# Editing an antibody Fv against a Roseburia ACT domain

The surface covered by this antibody spanned helices, strands and loops of an ACT domain-containing protein from an unclassified Roseburia, mixing nonpolar side chains with acidic and basic ones. Every structure and binding effect described here came from computation, not measurement.

Target sequence: MAKTNHVICIAVPNQPAGLDKALAVIEENNISIEYMYSLNYIIGNKALMVLRLKSDEMERAKIAELLCENEIVMVTQSDINKL

Starting Fv: VH: QVQLQESGPGLVKPSETLSLTCTVSGGDNYLFLYSFGWIRQPPGKGLEWIGSIAQPRFTYYNPSLKSRVTISVDTSKNQFSLKMNSMTAADTAVYYCARKGENIDPSYSALRSYYFEYWGQGTLVTVSS VL: QSALTQPPSVSGAPGQRVAISCTGSSANIGAGYYVHWYQQLPRTAPKLLIYGGNKRASGVPDRFSGSQSGTSASLVITGLQPEDEADYFCQSWDYRNRLWVFGTGTKVTVL

Backbone model:
Amino acid sequence: MAKTNHVICIAVPNQPAGLDKALAVIEENNISIEYMYSLNYIIGNKALMVLRLKSDEMERAKIAELLCENEIVMVTQSDINKL
Amino acid sequence: QVQLQESGPGLVKPSETLSLTCTVSGGDNYLFLYSFGWIRQPPGKGLEWIGSIAQPRFTYYNPSLKSRVTISVDTSKNQFSLKMNSMTAADTAVYYCARKGENIDPSYSALRSYYFEYWGQGTLVTVSS
Amino acid sequence: QSALTQPPSVSGAPGQRVAISCTGSSANIGAGYYVHWYQQLPRTAPKLLIYGGNKRASGVPDRFSGSQSGTSASLVITGLQPEDEADYFCQSWDYRNRLWVFGTGTKVTVL
């Protein structure tokens, strides 16, 4: 089956190297990053980043669980709307 | 700065359901950025992890309690809750809510365990007929 | 359920050094999971003392230190003070039992 694209928003520490852990987790689990960009938006001292991920082996729900287990904060549209 | 406060009944009859609420205040009020847990302590005894809710997305429960525990969050009210069914005298304890600490040090491994940085003052729940 | 094992009590005179052991297994500390330590003063909630094996929480004096190696961890208090009289609990993740385990607790008595 062709793999669907996974677009996620994460909140990372707004400091130098704040994205490093998220990138390491993604790459160590054979998840490719097709692109990423900042939303230029800070909440709770966290910067919001959008990532488009591609994985041959993982569905979106499993990627979300992996990130959560590694303390990477995912942010949904519903969360953003409550701002 | 961040403060947690447990609320709910102090007395529950056997076989009934405990419902506790933890109200989070004094912080940035973006509960969806954080993970929270419930821990209990029977009088004169040690601490027991009940369960946690990670970034209001995933719940993790102590396997011995999993069949009767539900943890949920209401970010609009800055609250999260514990529901525990089928209470018995063995469930008499002080119940604490807590917020997991953030680890922003990128040198920590992915296997890093959770720690509870902020705790509520606790509420005693007695199960008695 | 497995717990992390701690001595039930330790004691020391003011100014002395005390150490509290926390003994786990290959399923928790021995698998590389960090140990965290909490102090519980009488009739109060636990308070984070040490996290990540050796990092002090905000406001914790440098006379408190933590370390871990193999399947064990240790909390050391140097220059023991009367206010250090409390219960101390360690904590780690146990992948085999899939739970956050706490230690059995140690009462520190200041003589």

Numbering runs sequentially along each chain. At the start, heavy-chain CDR-H1 lay over target I43, G44, K46, V75, D79 and L83. CDR-H2 met target A64, E65, C68 and D79, while CDR-H3 reached target P13, Q15, K46, N70 and E71. Each mutant was built on and compared with the best design so far, called the working design.

## 1. Heavy-chain Q55N+L111R+Y114W

The Q55N+L111R+Y114W mutant was predicted to bind the target better than the starting design. In CDR-H2, heavy-chain Q55 had only grazed target C68, I72 and V73. The shorter N55 settled against target V73 and M74 and hydrogen-bonded to the M74 backbone.

In CDR-H3, heavy-chain 111 made no lasting contact before or after, and 114 still just brushed target E71. The asparagine's fit seemed the likeliest explanation, though it was not isolated. All three edits were carried forward.

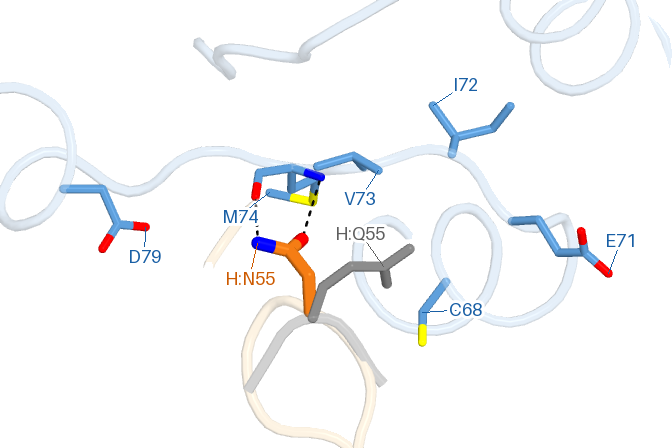
Heavy-chain Q55N beside target C68, I72, V73 and M74, with the old side chain gray, the new one orange and target residues blue. Each close-up shows one of several predicted models, with close polar atoms joined by dashes; the description keeps to bonds found in a majority of the models.

## 2. Heavy-chain L33E+F58K+A110N

Versus the working design, L33E+F58K+A110N was probably a far weaker binder, and it could not be placed reliably on the target. Heavy-chain L33 had rested on target I43, and F58 on target A64, E65 and C68, while A110 in CDR-H3 was peripheral. Putting charges at two hydrophobic contacts plausibly did the damage, even with an acid nearby for the lysine. The edits were dropped.

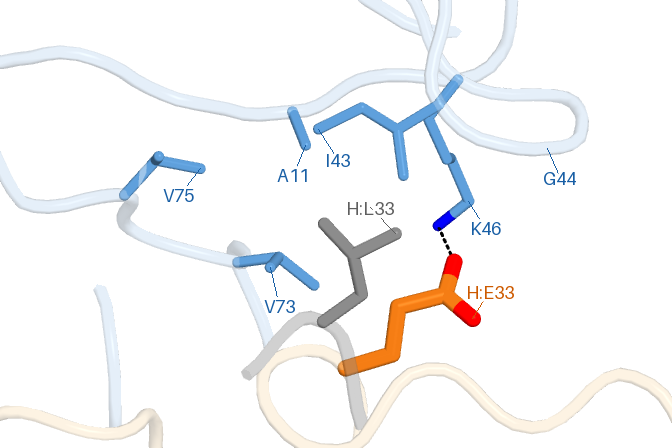
Heavy-chain L33E with target A11, I43, K46, V73 and V75.

## 3. Heavy-chain I104P

With I104P, the modelled interaction stayed about as strong as in the working design. The CDR-H3 isoleucine had touched target P13 and Q15, whereas proline held no persistent contact. This suggested that the isoleucine contributed little, or that a stiffer loop offset the loss. The edit was not kept.

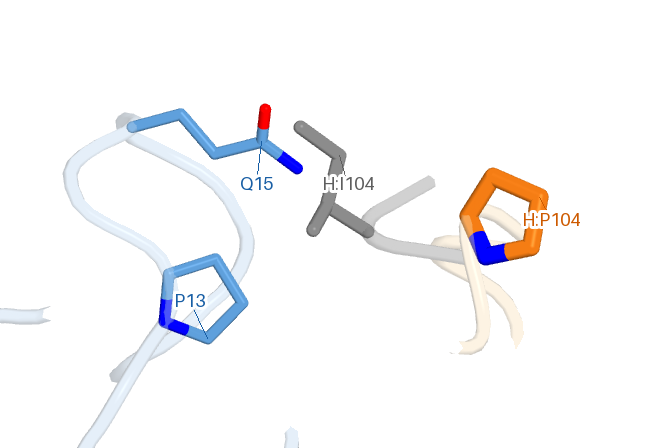
Heavy-chain I104P next to target P13 and Q15.

## 4. Heavy-chain K100R

The predicted effect of K100R on binding was roughly neutral. The CDR-H3 lysine had lain against target E71 and formed a salt bridge with it. Arginine kept the contact without the bridge, and heavy-chain N55 lost its packing against target M74. That particular salt bridge therefore seemed dispensable, at least with a positive charge still present. Lysine stayed.

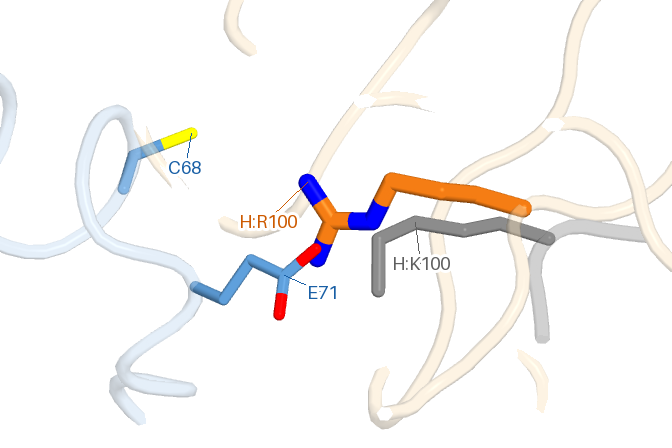
Heavy-chain K100R near target C68 and E71.

## 5. Heavy-chain D28E+F32L+Y34G

For D28E+F32L+Y34G, computed affinity fell far below that of the working design, and no trustworthy complex emerged. All three sites were in CDR-H1. Heavy-chain F32 had covered target I43, V75, D79 and L83, while D28 contacted target G44 and Y34 skimmed it. Leucine may have been too small to replace the ring, and glycine may have loosened the loop. None of the edits was retained.

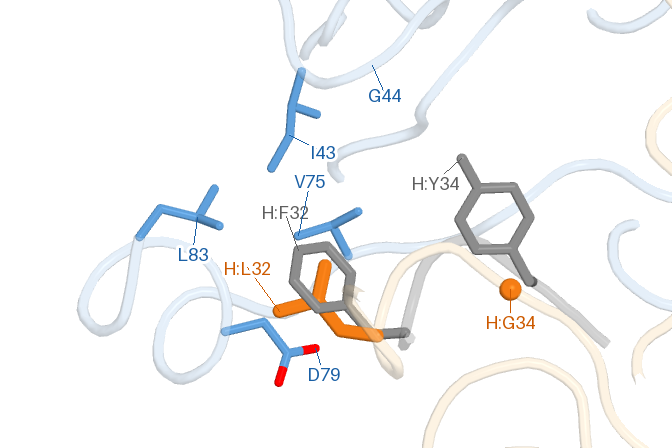
Heavy-chain F32L and Y34G with target I43, G44, V75, D79 and L83.

## 6. Heavy-chain F32L+L33F+Y34T

The F32L+L33F+Y34T mutant was predicted to be a much poorer binder than the working design and was set aside. Its position on the target was too uncertain to read contacts from. A ring at heavy-chain 33, where leucine had met target I43, evidently could not rescue this combination. As in mutant 5, heavy-chain F32 and Y34 were replaced together, so the broad contact of F32 was a suspect, but a structural role for Y34 remained possible.

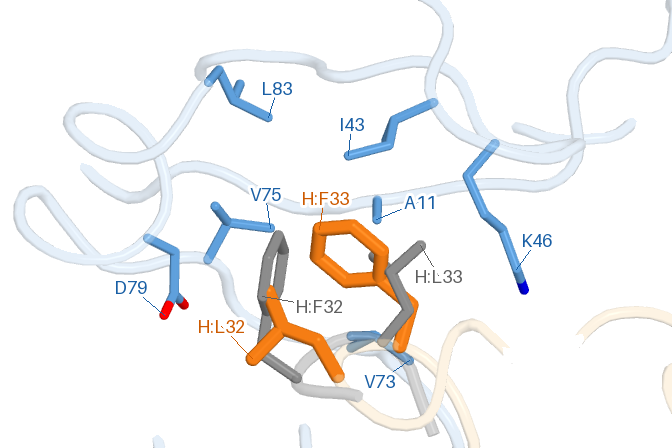
Heavy-chain L33F and F32L with target A11, I43, K46, V75, D79 and L83.

## 7. Heavy-chain Y30M

Next to the working design, Y30M was probably the weaker binder. The CDR-H1 tyrosine had spanned target I43 and L83, but methionine reached only I43. Heavy-chain D28 also lost target G44, and N55 lost its packing against target V73 and M74.

New contacts to target E69 from heavy-chain Y60 and R112, including a Y60 hydrogen bond to its backbone, did not compensate. A broad, rigid ring apparently bridged the two nonpolar side chains better than a flexible chain could, and tyrosine was kept.

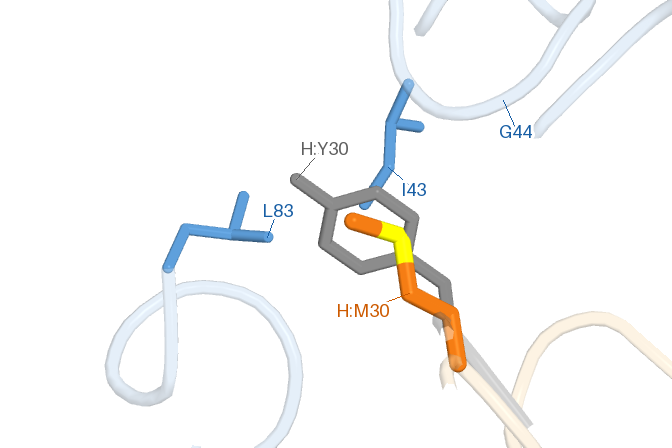
Heavy-chain Y30M beside target I43, G44 and L83.

## 8. Heavy-chain Y30L+L33F+N55Y

Once Y30L+L33F+N55Y was made, the predicted interaction weakened. Heavy-chain L30, like methionine before it, kept target I43 and lost L83. Heavy-chain Y55 hydrogen-bonded to target D79, giving up the asparagine's hold on target V73 and M74.

Heavy-chain F33 extended beyond target I43 to A11, K46 and L48, with a backbone hydrogen bond to K46, and light-chain R98 gained a salt bridge to target E69. The losses at heavy-chain 30 and 55 may have outweighed these additions. The working design was unchanged.

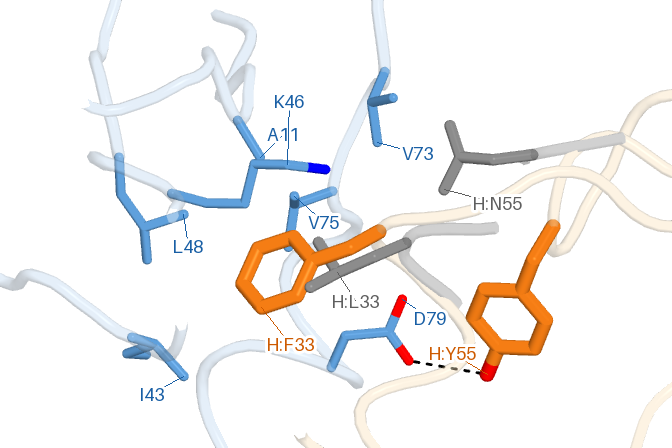
Heavy-chain L33F and N55Y with target A11, I43, K46, L48, V73 and D79.

## 9. Heavy-chain Y30G+E102Q+P106R

Judged against the working design, Y30G+E102Q+P106R brought a large reduction in predicted binding and gave no dependable structure of the complex. Glycine removed the side chain that had covered target I43 and L83. In CDR-H3, glutamine removed the charge that had paired with target K46, and arginine replaced a loop-stiffening proline that had glanced off target A17. Any of these could have contributed, and all were discarded.

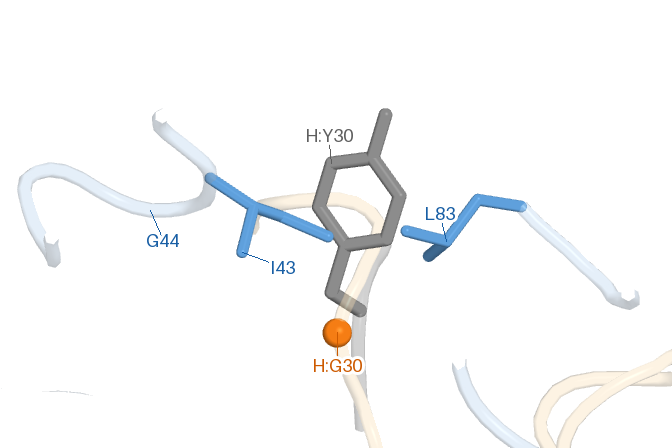
Heavy-chain Y30G near target I43, G44 and L83.

## 10. Heavy-chain I104Y

With I104Y, computed affinity improved over the working design. Tyrosine kept the isoleucine's contact with target P13 but not with Q15. Heavy-chain L33 picked up target K46, while N55 lost its packing against target M74.

These changes did not explain the gain by themselves. Aromatic rings often stack well on proline, so a better fit to target P13 was a reasonable inference, consistent with isoleucine having been easy to replace. Y104 joined the working design.

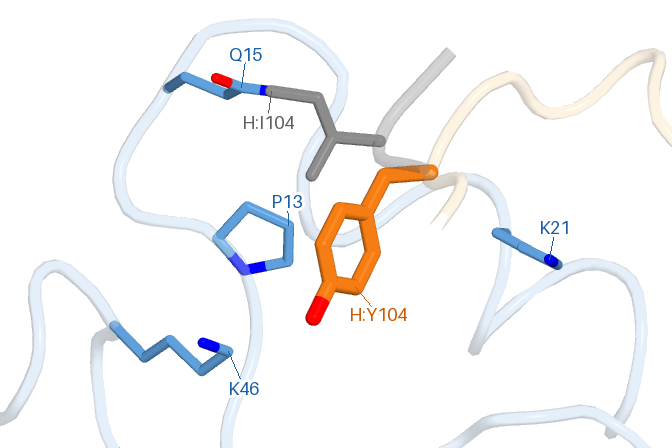
Heavy-chain I104Y with target P13, Q15, K21 and K46.

## 11. Heavy-chain Y104E+Y108E+R111Y

The Y104E+Y108E+R111Y mutant was expected to bind far less well than the working design. Heavy-chain E104 lost target P13, and E108 only brushed target E71, where tyrosine had brushed both K21 and E71. Heavy-chain R111 had by now formed a salt bridge with target E69, which Y111 could not replace.

Heavy-chain F32 also lost target L83, and N103 lost its backbone hydrogen bond to target K21. Making CDR-H3 more negative near target E69 and E71 probably compounded the loss of the ring at 104. The edits were not adopted.

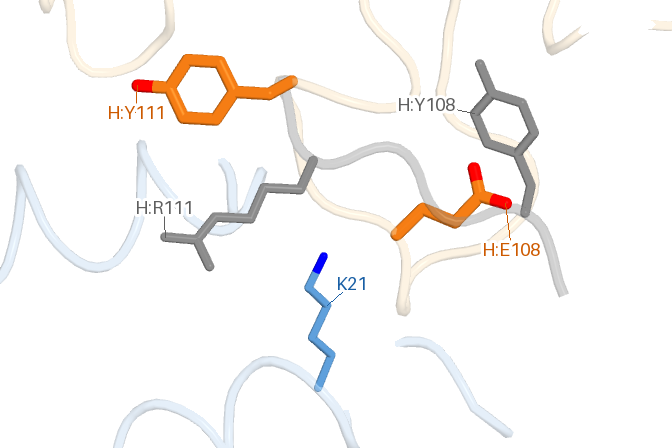
Heavy-chain R111Y and Y108E with target K21, the old binder overlaid on the new pose.

## 12. Heavy-chain A54L+F58L+Y104F

Compared with the working design, A54L+F58L+Y104F was probably a much stronger binder. In CDR-H2, heavy-chain L54 made firm contact with target C68, which alanine had hardly reached. Heavy-chain L58 kept target E65 and C68 while releasing A64. Without the hydroxyl, heavy-chain F104 lay against target K46 and V73 as well as P13.

Heavy-chain L33 traded target K46 for V73, and W114 gained target E69. Closer nonpolar packing around target C68 and V73 was a plausible cause, though no single edit could be credited. All three were carried forward.

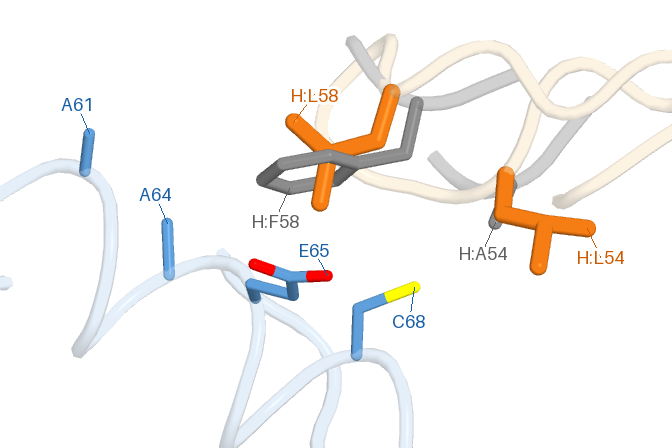
Heavy-chain F58L and A54L beside target A61, A64, E65 and C68.

## 13. Heavy-chain R112D

Making R112D severely undermined the modelled interaction. In the working design, this CDR-H3 arginine had lain along target E69 and formed a salt bridge with it. Aspartate made no stable contact, and the binder shifted. Heavy-chain L33 lost target V73, P56 lost target M74, and N55 lost its hydrogen bond to the M74 backbone.

Reversing the charge beside an acidic patch likely turned attraction into repulsion, with effects across the interface. Arginine stayed.

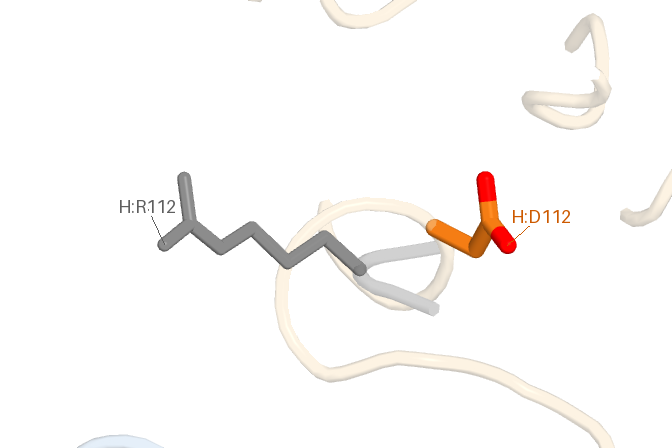
Heavy-chain R112D, the old binder overlaid on the new pose, with no target residue close enough to draw.

## 14. Heavy-chain L33S+P56F+S113T

The computed effect of L33S+P56F+S113T was a steep drop in binding from the working design, with no credible pose to inspect. Heavy-chain L33 had contacted target I43 and V73, P56 had rested on target M74, and S113 had hydrogen-bonded to target E71. Serine would cover less nonpolar surface at heavy-chain 33, and phenylalanine might have distorted CDR-H2. Even threonine's extra methyl could not be ruled out, and the set was dropped.

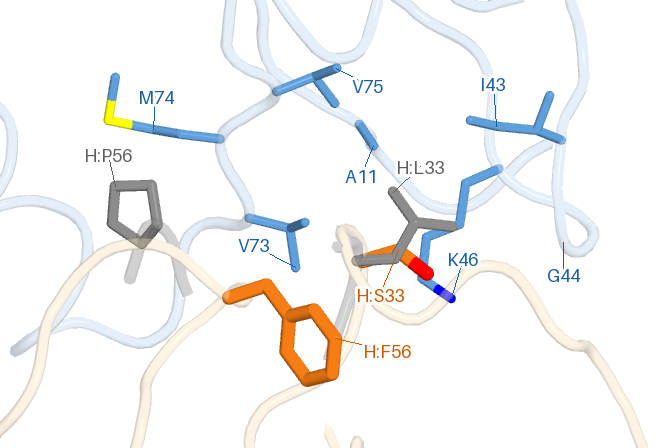
Heavy-chain L33S and P56F with target I43, K46, V73 and M74, the mutant overlaid on the earlier design's pose.

## 15. Heavy-chain P56W+L58W+Y108R

Predicted affinity for P56W+L58W+Y108R was greatly diminished versus the working design. Heavy-chain W56 lost the proline's contact with target M74, and W58 touched target A64 and C68 in place of E65 and C68. Heavy-chain R108 reached target A24 and formed a salt bridge with target E28, where tyrosine had made no lasting contact.

Heavy-chain R57, F104 and D105 gained contacts with target T76, G18 and K21, respectively. However, heavy-chain D28 lost target G44, and hydrogen bonds from N55 to target M74 and from N103 to target K21 disappeared. Two tryptophans may have been too bulky for CDR-H2 to sit as before. The edits were left behind.

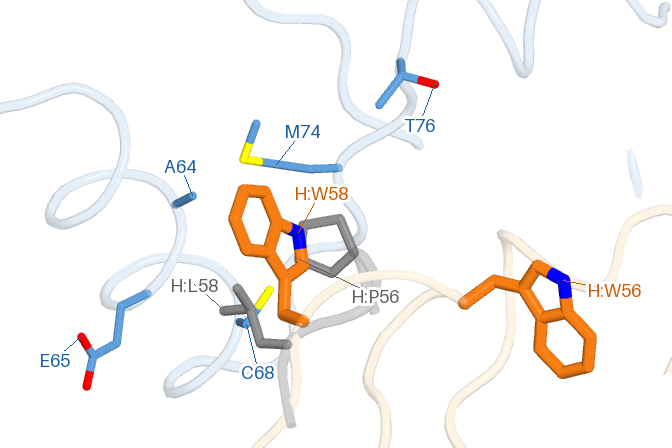
Heavy-chain L58W and P56W near target A64, E65, C68, M74 and T76.

## 16. Heavy-chain Y30R+F32I+Y108I

The Y30R+F32I+Y108I mutant was predicted to bind far worse than the working design, and its placement remained unresolved. Heavy-chain Y108 had held no regular contact, whereas Y30 had covered target I43 and L83, and F32 had covered target I43, V75 and D79. Losing both rings around target I43 was the likelier cause, in line with earlier CDR-H1 mutants. These edits were not kept.

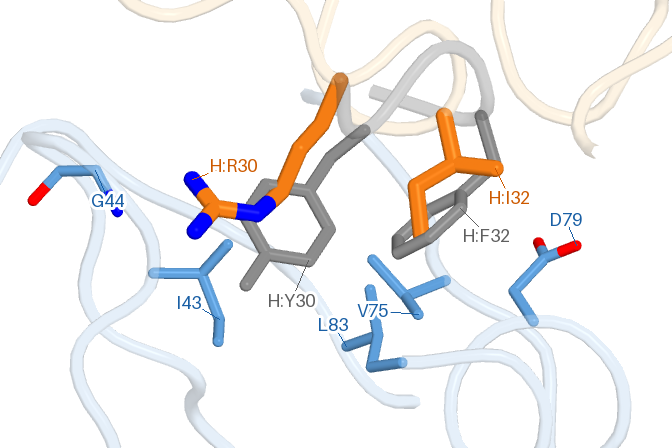
Heavy-chain F32I and Y30R with target I43, G44, V75, D79 and L83.

## What the predictions favor against this target

The best design was mutant 12, carrying heavy-chain A54L+Q55N+F58L+I104F+L111R+Y114W. It was predicted to bind far better than the start, with a confidently modelled interface.

Final Fv: VH: QVQLQESGPGLVKPSETLSLTCTVSGGDNYLFLYSFGWIRQPPGKGLEWIGSILNPRLTYYNPSLKSRVTISVDTSKNQFSLKMNSMTAADTAVYYCARKGENFDPSYSARRSWYFEYWGQGTLVTVSS VL: QSALTQPPSVSGAPGQRVAISCTGSSANIGAGYYVHWYQQLPRTAPKLLIYGGNKRASGVPDRFSGSQSGTSASLVITGLQPEDEADYFCQSWDYRNRLWVFGTGTKVTVL

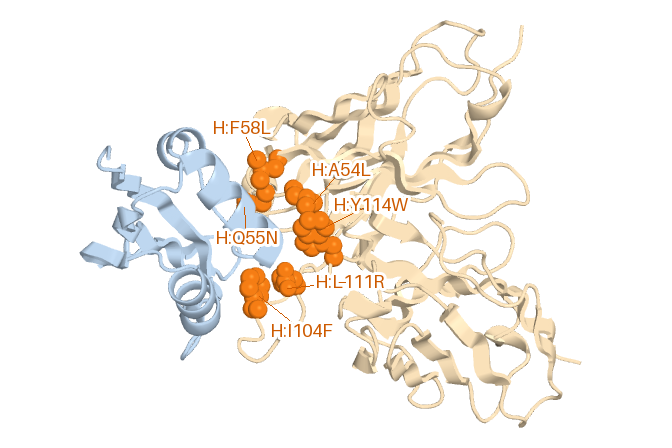
The whole final complex, with the target pale blue, the binder pale orange and side chains that differ from the start as orange spheres.

The predictions favored hydrophobic cover for target I43, V73, V75 and L83, supplied by aromatic rings at heavy-chain 30 and 32 and leucine at 33. They also favored leucines at heavy-chain 54 and 58 against target C68, with N55 bonding to the target M74 backbone and P56 beside it. Of these, only position 30 was tested alone. At heavy-chain 104, an aromatic ring over target P13 was preferred.

Among charged contacts, the clearest preference was for heavy-chain R112 opposite target E69. Heavy-chain R57, K100 and E102 paired with target D79, E71 and K46, respectively, although arginine served about as well at 100.

The changes to avoid, by these predictions, were stripping the CDR-H1 rings, putting charged or small polar residues on hydrophobic contacts, crowding CDR-H2 with large aromatics, and adding acids to CDR-H3 near target E69 and E71. New contacts elsewhere did not make up for disturbing those with target L83 and M74.